# A helical minibinder against a Phenylobacterium DUF6894 protein

The starting design was a 92-residue minibinder that laid its second and third helices against a DUF6894 domain-containing protein from Phenylobacterium sp.

Target sequence: MSRYYFHVQNGGLLKDEEGTDLEHADAARIEAAKLLGQLVAERPEDIWLGDAFTITVKDDAGLTMFLLDLAVTTSSAAPPCRLTRR

Starting binder: MKELMERMEEILIEGVKNGMNAMDVYIEMRLAAMRHGMRKVFEKARKPVSKAVDKIMGKEGASAEEIKEELKELAKEMEKAEKEVKAEEAAQ

Here is the predicted structure of the unmutated complex.
Amino acid sequence: MSRYYFHVQNGGLLKDEEGTDLEHADAARIEAAKLLGQLVAERPEDIWLGDAFTITVKDDAGLTMFLLDLAVTTSSAAPPCRLTRR
Amino acid sequence: MKELMERMEEILIEGVKNGMNAMDVYIEMRLAAMRHGMRKVFEKARKPVSKAVDKIMGKEGASAEEIKEELKELAKEMEKAEKEVKAEEAAQ
């Protein structure tokens, strides 16, 4: 068991001060993916308006294990985005 | 369930006190759900959770009692979601 901290960036940075005990870094990878999916589902418009999600996972020593970035690339042929924030 | 609901109440009280935006409050609650092993329940109840957060954070200076009352109603939705998740897991 090790403690991992899931810091979320969506415009501003929300630091995870409590952390979560998980068996290993692979468990943290899975949880980060699930977290990102749920946050995108909650505000799907945000990724199209430039407010991308980044989840930075650190361990107890403060070392960064990985970053999970959502990136969107749009073709120049695509019509302009007309979505608005809720 | 009781422990998660108590933590979500604390998150809302602190969020109102510190002027957090609704999305940041929602994120804190989602992390709390993960820590309590209730990720699937929270996901199933995401709409009522999001609605409760928006309602409280949309008020100027919501009181601890207003938060507690709102969370009493949300707890019913969370319990419903928990039963649905248990039923889905039993079918696997």

Helix 2 supplied most of the interface. Its M23, Y26 and I27 gathered around target L39, while its L31 and M34 covered target L35 and F6. Binder R7 and R35 formed salt bridges with an acidic target loop carrying D16 and E18. From helix 3, binder R46 and S50 met E42 on a target helix.

Nothing was measured at the bench: all structures and effects on binding were computed. A script chose the mutations, making each on the best design so far, which I call the baseline.

## The start of helix 2

I looked at Y26Q first, and the predicted call was much weaker binding. The binder's tyrosine had rested against target L39 and E42, and with glutamine the complex could not be placed reliably. Losing the ring's broad surface may have mattered, but there were no trustworthy new contacts to inspect.

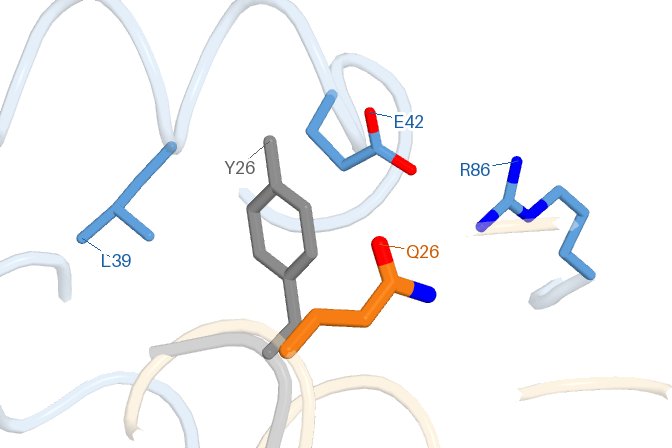
Binder Y26Q beside target L39, E42 and R86, with the old side chain gray, the new one orange and target residues blue. In every panel, a dashed line is a polar contact in that particular model; the description keeps to bonds found in a majority of the models.

If I had to sum up the prediction for A22P, it would be far worse. The binder's alanine had only grazed target R43, and the mutant found no dependable binding position. Proline restricts the backbone and lacks an amide hydrogen, so I suspect it disturbed this end of helix 2.

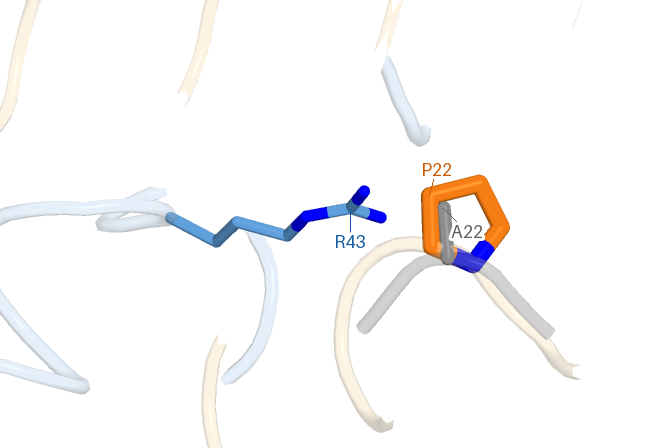
Binder A22P beside target R43.

Binding was computed for D24N, and the mutation helped. The binder's aspartate had leaned on target L14, which asparagine only brushed, so added packing was not the explanation. Removing a negative charge beside a leucine on an acidic loop seemed the likelier benefit. D24N entered the baseline.

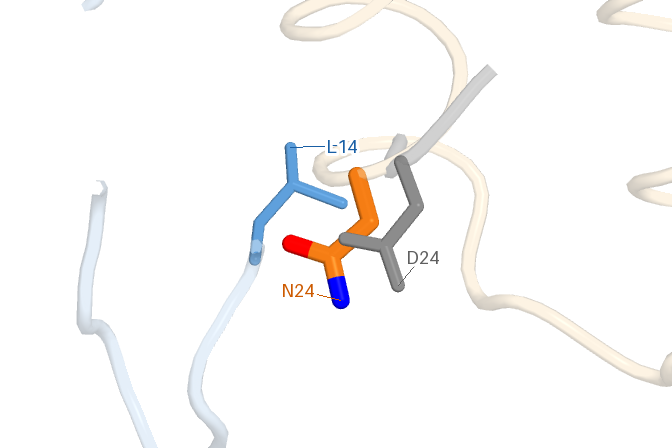
Binder D24N beside target L14.

Given Y26Q on this new baseline, the model expected essentially unaltered binding. Tyrosine's contact with target L39 and its hydrogen bond to target Q38 disappeared, but glutamine bonded to target E42. Binder R30 also exchanged its hydrogen bond to target Q38 for a salt bridge with that glutamate. These gains may have offset the losses, and the baseline kept tyrosine.

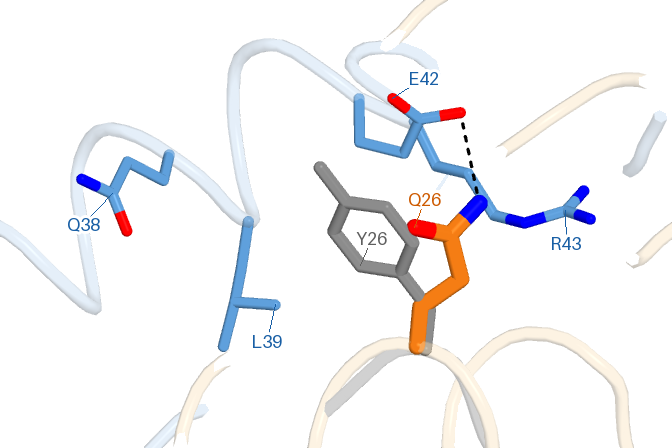
Binder Y26Q among target Q38, L39, E42 and R43.

## Along the target helix

With F42A, the predicted call was reduced binding. The binder's phenylalanine had lain against target Q38, whereas alanine made no lasting contact. Helix 2 contacts shifted too, with binder R30 leaving target L35 and binder L31 leaving target D16. I inferred that this helix 3 ring helped set how the binder sat.

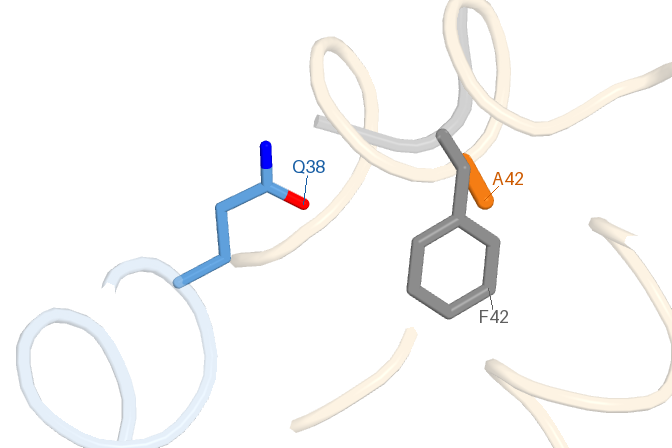
Binder F42A beside target Q38.

In a word, the prediction for K47A was neutral. Lysine and alanine alike scarcely reached target E42, so there was probably little to lose. Binder Y26 dropped its hydrogen bond to target Q38 without evident cost, suggesting that this bond alone was not decisive. The mutation was not kept.

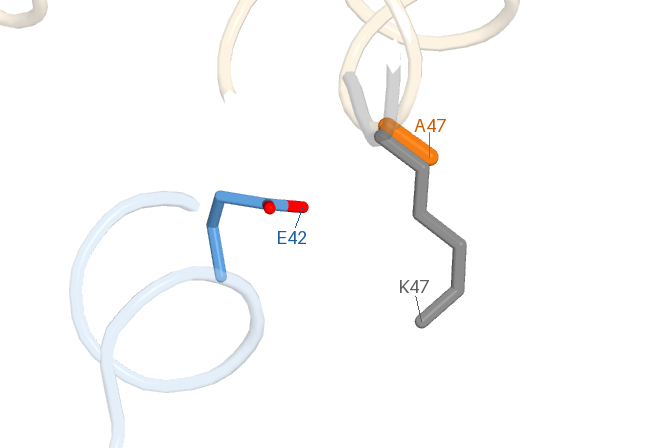
Binder K47A beside target E42.

When M23F was evaluated, it helped predicted binding. The binder's methionine had nestled against target L39, R43 and F53, and phenylalanine retained those partners while adding target E42. A broader, stiffer side chain plausibly filled this partly hydrophobic patch better. M23F joined D24N in the baseline.

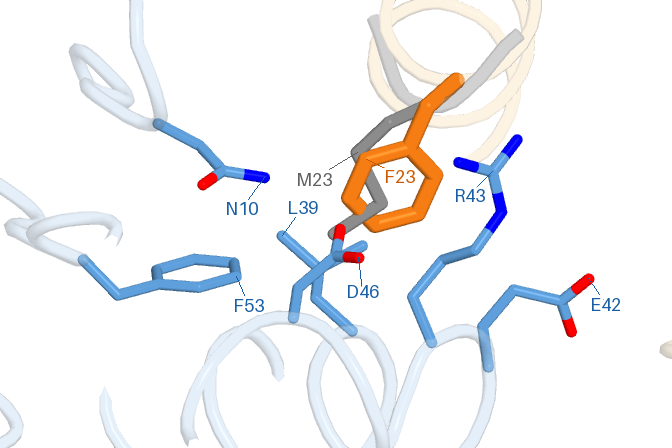
Binder M23F among target N10, L39, E42, R43, D46 and F53.

Given L31A, the model expected greatly diminished binding. The binder's leucine had spanned target D16 and L35, between the loop and the helix, and the mutant gave no reliable complex. Cutting it back to a methyl group probably left a gap in the middle of the interface.

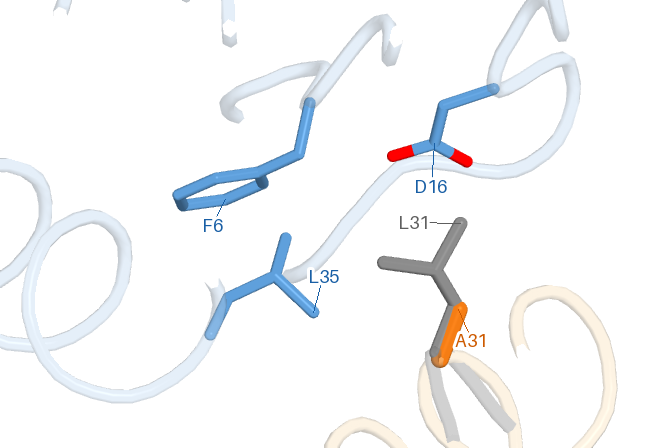
Binder L31A, laid onto the baseline's pose, with target F6, D16 and L35.

For S50V, the predicted call was much weaker binding. The binder's serine had hydrogen-bonded to target E42, and with valine the arrangement of the complex became uncertain. Valine has no hydroxyl to offer a carboxylate, and its branched bulk may also have fitted poorly.

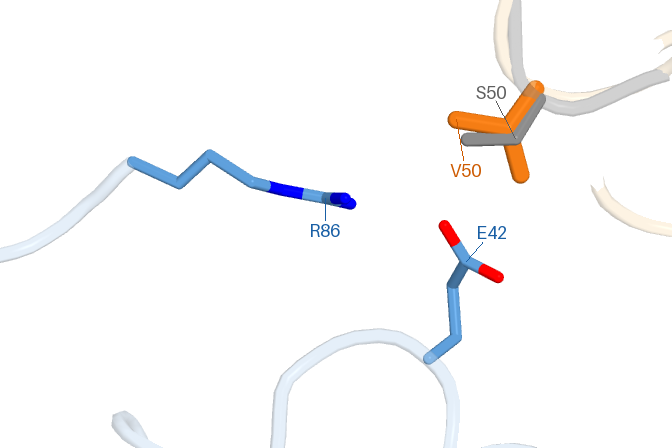
Binder S50V beside target E42 and R86.

My one word for the F42M prediction would be worse. The binder's ring only skimmed target Q38 in this baseline, and methionine held no stable contact. Yet binder M34 came away from target T20 and E31, while binder F23 picked up target N10 and I47. As with alanine, the effect looked indirect, and a flexible hydrophobic chain apparently could not replace the ring.

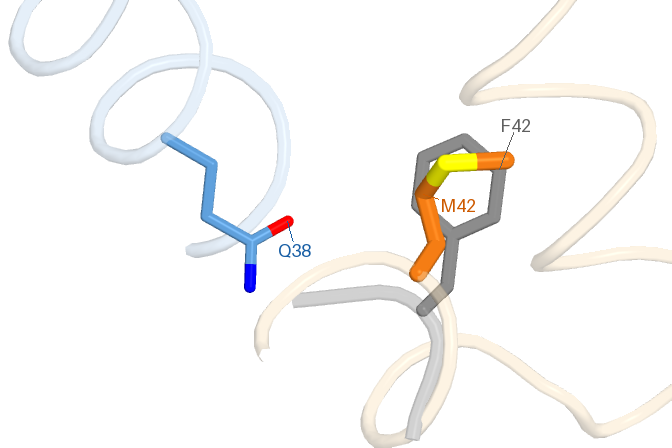
Binder F42M beside target Q38.

## The flanks of helix 2

Binding was modelled for E28Q, which helped. Both glutamate and glutamine lay against target L14, so the contacts did not explain the gain. The chemistry echoed D24N, however: an acid became an amide near the target's acidic loop, perhaps easing repulsion. E28Q was carried forward with D24N and M23F.

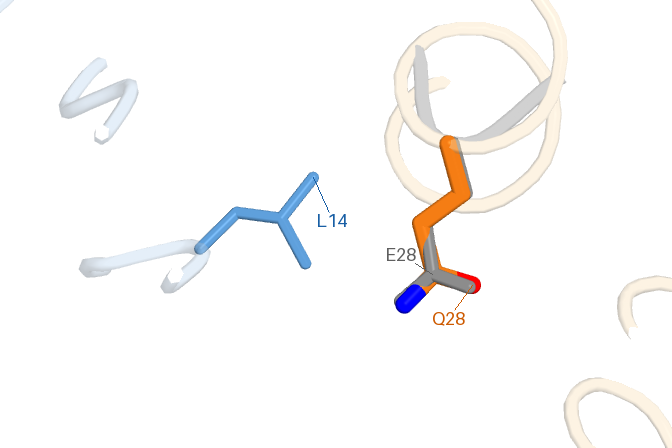
Binder E28Q beside target L14.

Given Y26Q in this background, the model expected diminished binding. Tyrosine now hydrogen-bonded to target Q38 and E42 and covered target L39, whereas glutamine hardly touched the glutamate. Binder R30 again switched to a salt bridge with target E42, but binder L31 lost target L35 and binder S50 lost its bond to target R86. How well glutamine could compensate seemed to depend on its surroundings.

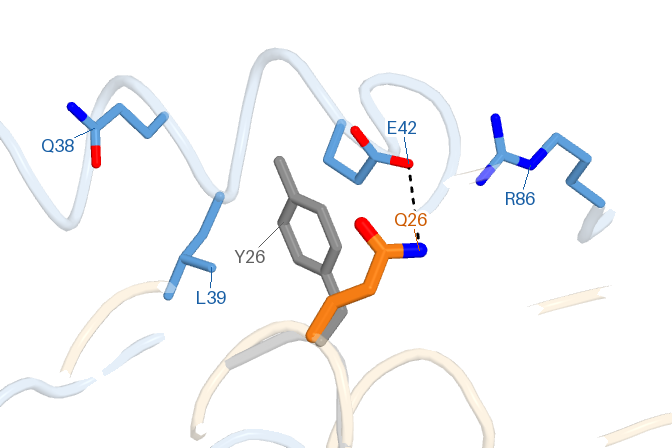
Binder Y26Q among target Q38, L39, E42 and R86.

On another look at A22P, the predicted call was again sharply reduced binding. Proline, like alanine, made only glancing contact with target R43, and binder S50 lost its hydrogen bond to target R86. So small a change hardly explained the penalty, which left backbone distortion as my best guess.

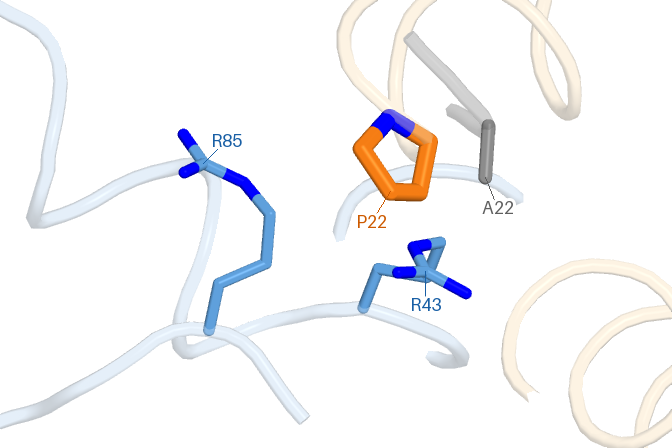
Binder A22P beside target R43 and R85.

## The polar contacts of helix 3

I would sum up the prediction for R39K as far worse. The binder's arginine had formed a salt bridge with target E31 while lying against the like-charged target K34. Lysine kept the bridge and stayed near that positive charge, but no longer packed against it. Binder Y26 also lost its bond to target Q38, and binder R30 its packing there. Arginine's flat, diffusely charged tip may have suited this spot better.

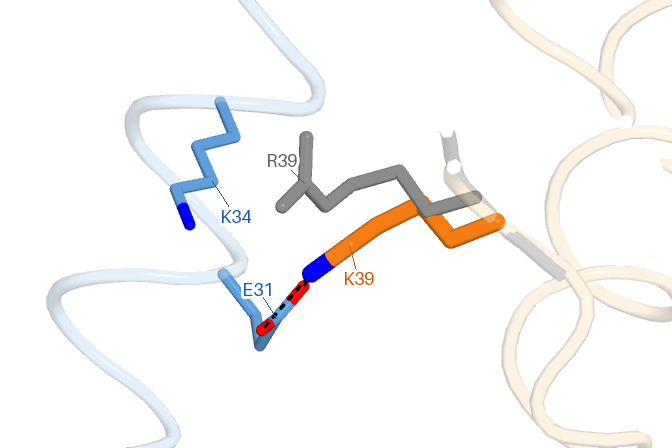
Binder R39K beside target E31 and K34.

Evaluated on this baseline, S50V badly hurt predicted binding. Serine had hydrogen-bonded to both target E42 and R86, while valine merely pressed against the glutamate. The salt bridge from binder D54 to target R86 vanished too, as did binder L31's contact with target L35. Both valine mutants pointed to the value of a small polar group here.

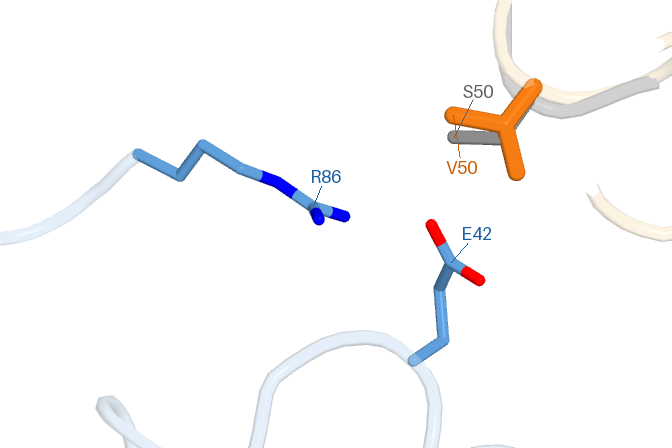
Binder S50V beside target E42 and R86.

## From the central patch to the acidic loop

Given I27T, the model expected weaker binding. Threonine touched the same target residues as isoleucine, V8, L14 and L39, but offered less hydrocarbon and brought a hydroxyl into a greasy patch, which probably accounted for the cost. Nearby, binder F23 slipped off target E42.

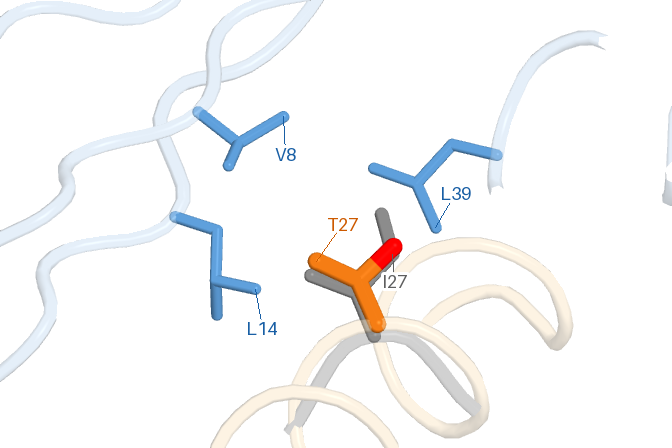
Binder I27T among target V8, L14 and L39.

When F42M came up again, the predicted call was a large loss of binding. The ring's faint contact with target Q38 disappeared once more. Binder F23 traded target E42 for D46 and I47, and binder L31 lost target D16. That redistribution again suggested a supporting role for binder F42.

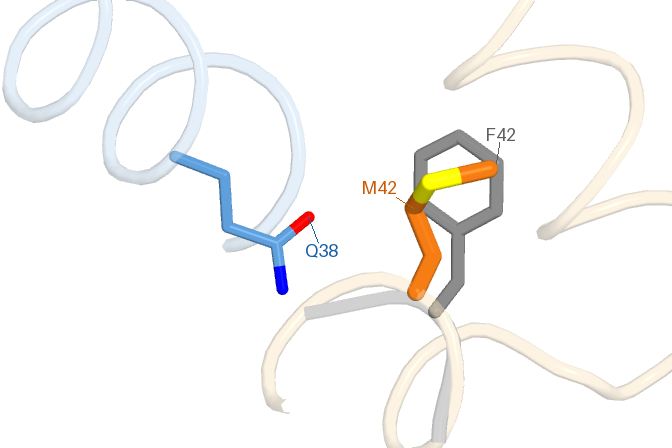
Binder F42M beside target Q38.

The prediction for E43A, in a word, was worse. The binder's glutamate had rested on target Q38, whereas alanine only grazed target E42. Binder F23 and L31 changed contacts just as in the preceding mutant, so the longer side chain may have helped hold the same seating.

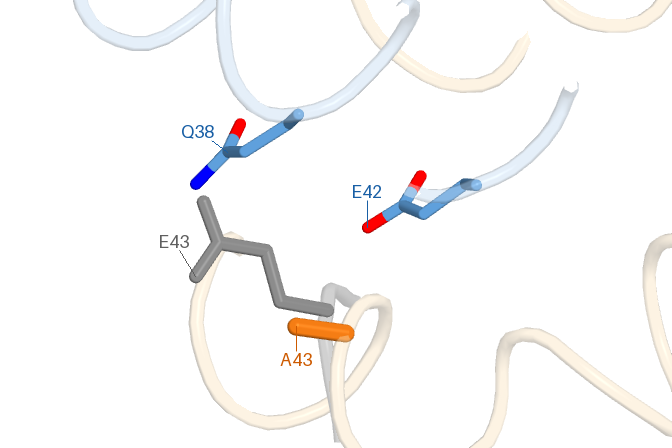
Binder E43A beside target Q38 and E42.

Binding was computed for R35K, and the mutation hurt. The binder's arginine had formed salt bridges with target D16 and E18 and lain along target E18, G19 and T20. Lysine kept only the bridge to target D16, and binder R7 lost target E18 as well. The loop apparently favored arginine's reach and forked hydrogen-bonding group over charge alone.

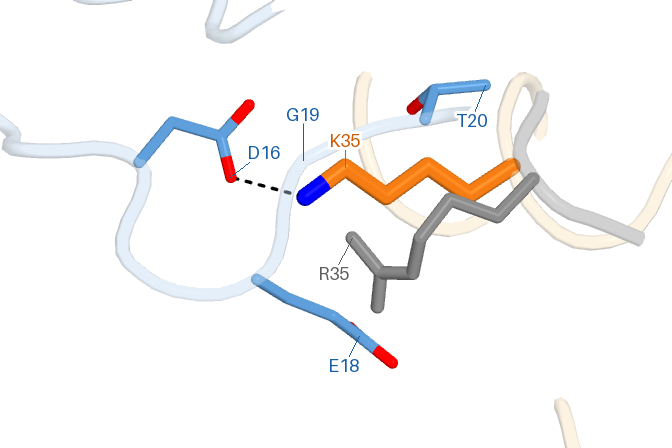
Binder R35K beside target D16, E18, G19 and T20.

## The interface as a whole

The best design carried D24N, M23F and E28Q. It was predicted to bind far better than the start, with a confidently modelled interface.

Final binder: MKELMERMEEILIEGVKNGMNAFNVYIQMRLAAMRHGMRKVFEKARKPVSKAVDKIMGKEGASAEEIKEELKELAKEMEKAEKEVKAEEAAQ

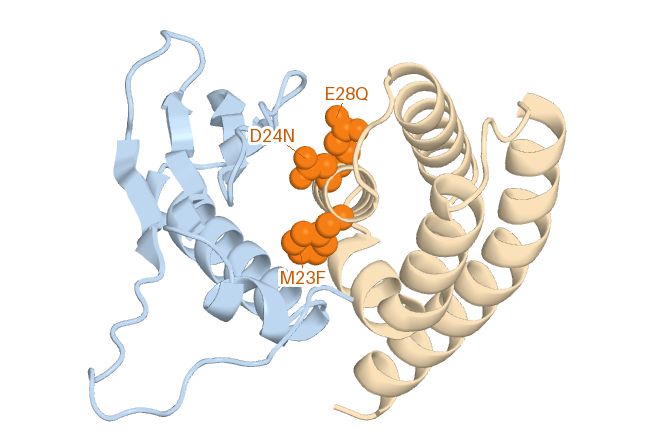
The final complex, with the target pale blue, the binder pale orange and the mutated binder side chains F23, N24 and Q28 as orange spheres.

The predictions favored a hydrophobic stripe on binder helix 2: phenylalanine at 23 against target L39 and F53, isoleucine at 27 against target V8, L14 and L39, and leucine at 31 against target L35. Tyrosine was the safer choice at binder 26, where glutamine at best matched it. Beside target L14, binder positions 24 and 28 did better as neutral amides than as acids.

Around that stripe, they favored arginine at binder 35 for target D16 and E18, arginine at binder 39 for target E31, and serine at binder 50 for target E42 and R86. Binder A22, F42 and E43 were worth keeping despite modest contact, whereas binder K47 tolerated alanine. The changes to avoid, by these predictions, were shrinking the stripe or making it polar, swapping either arginine for lysine, replacing the ring at binder 42 with alanine or methionine, and placing proline at binder 22 or valine at binder 50.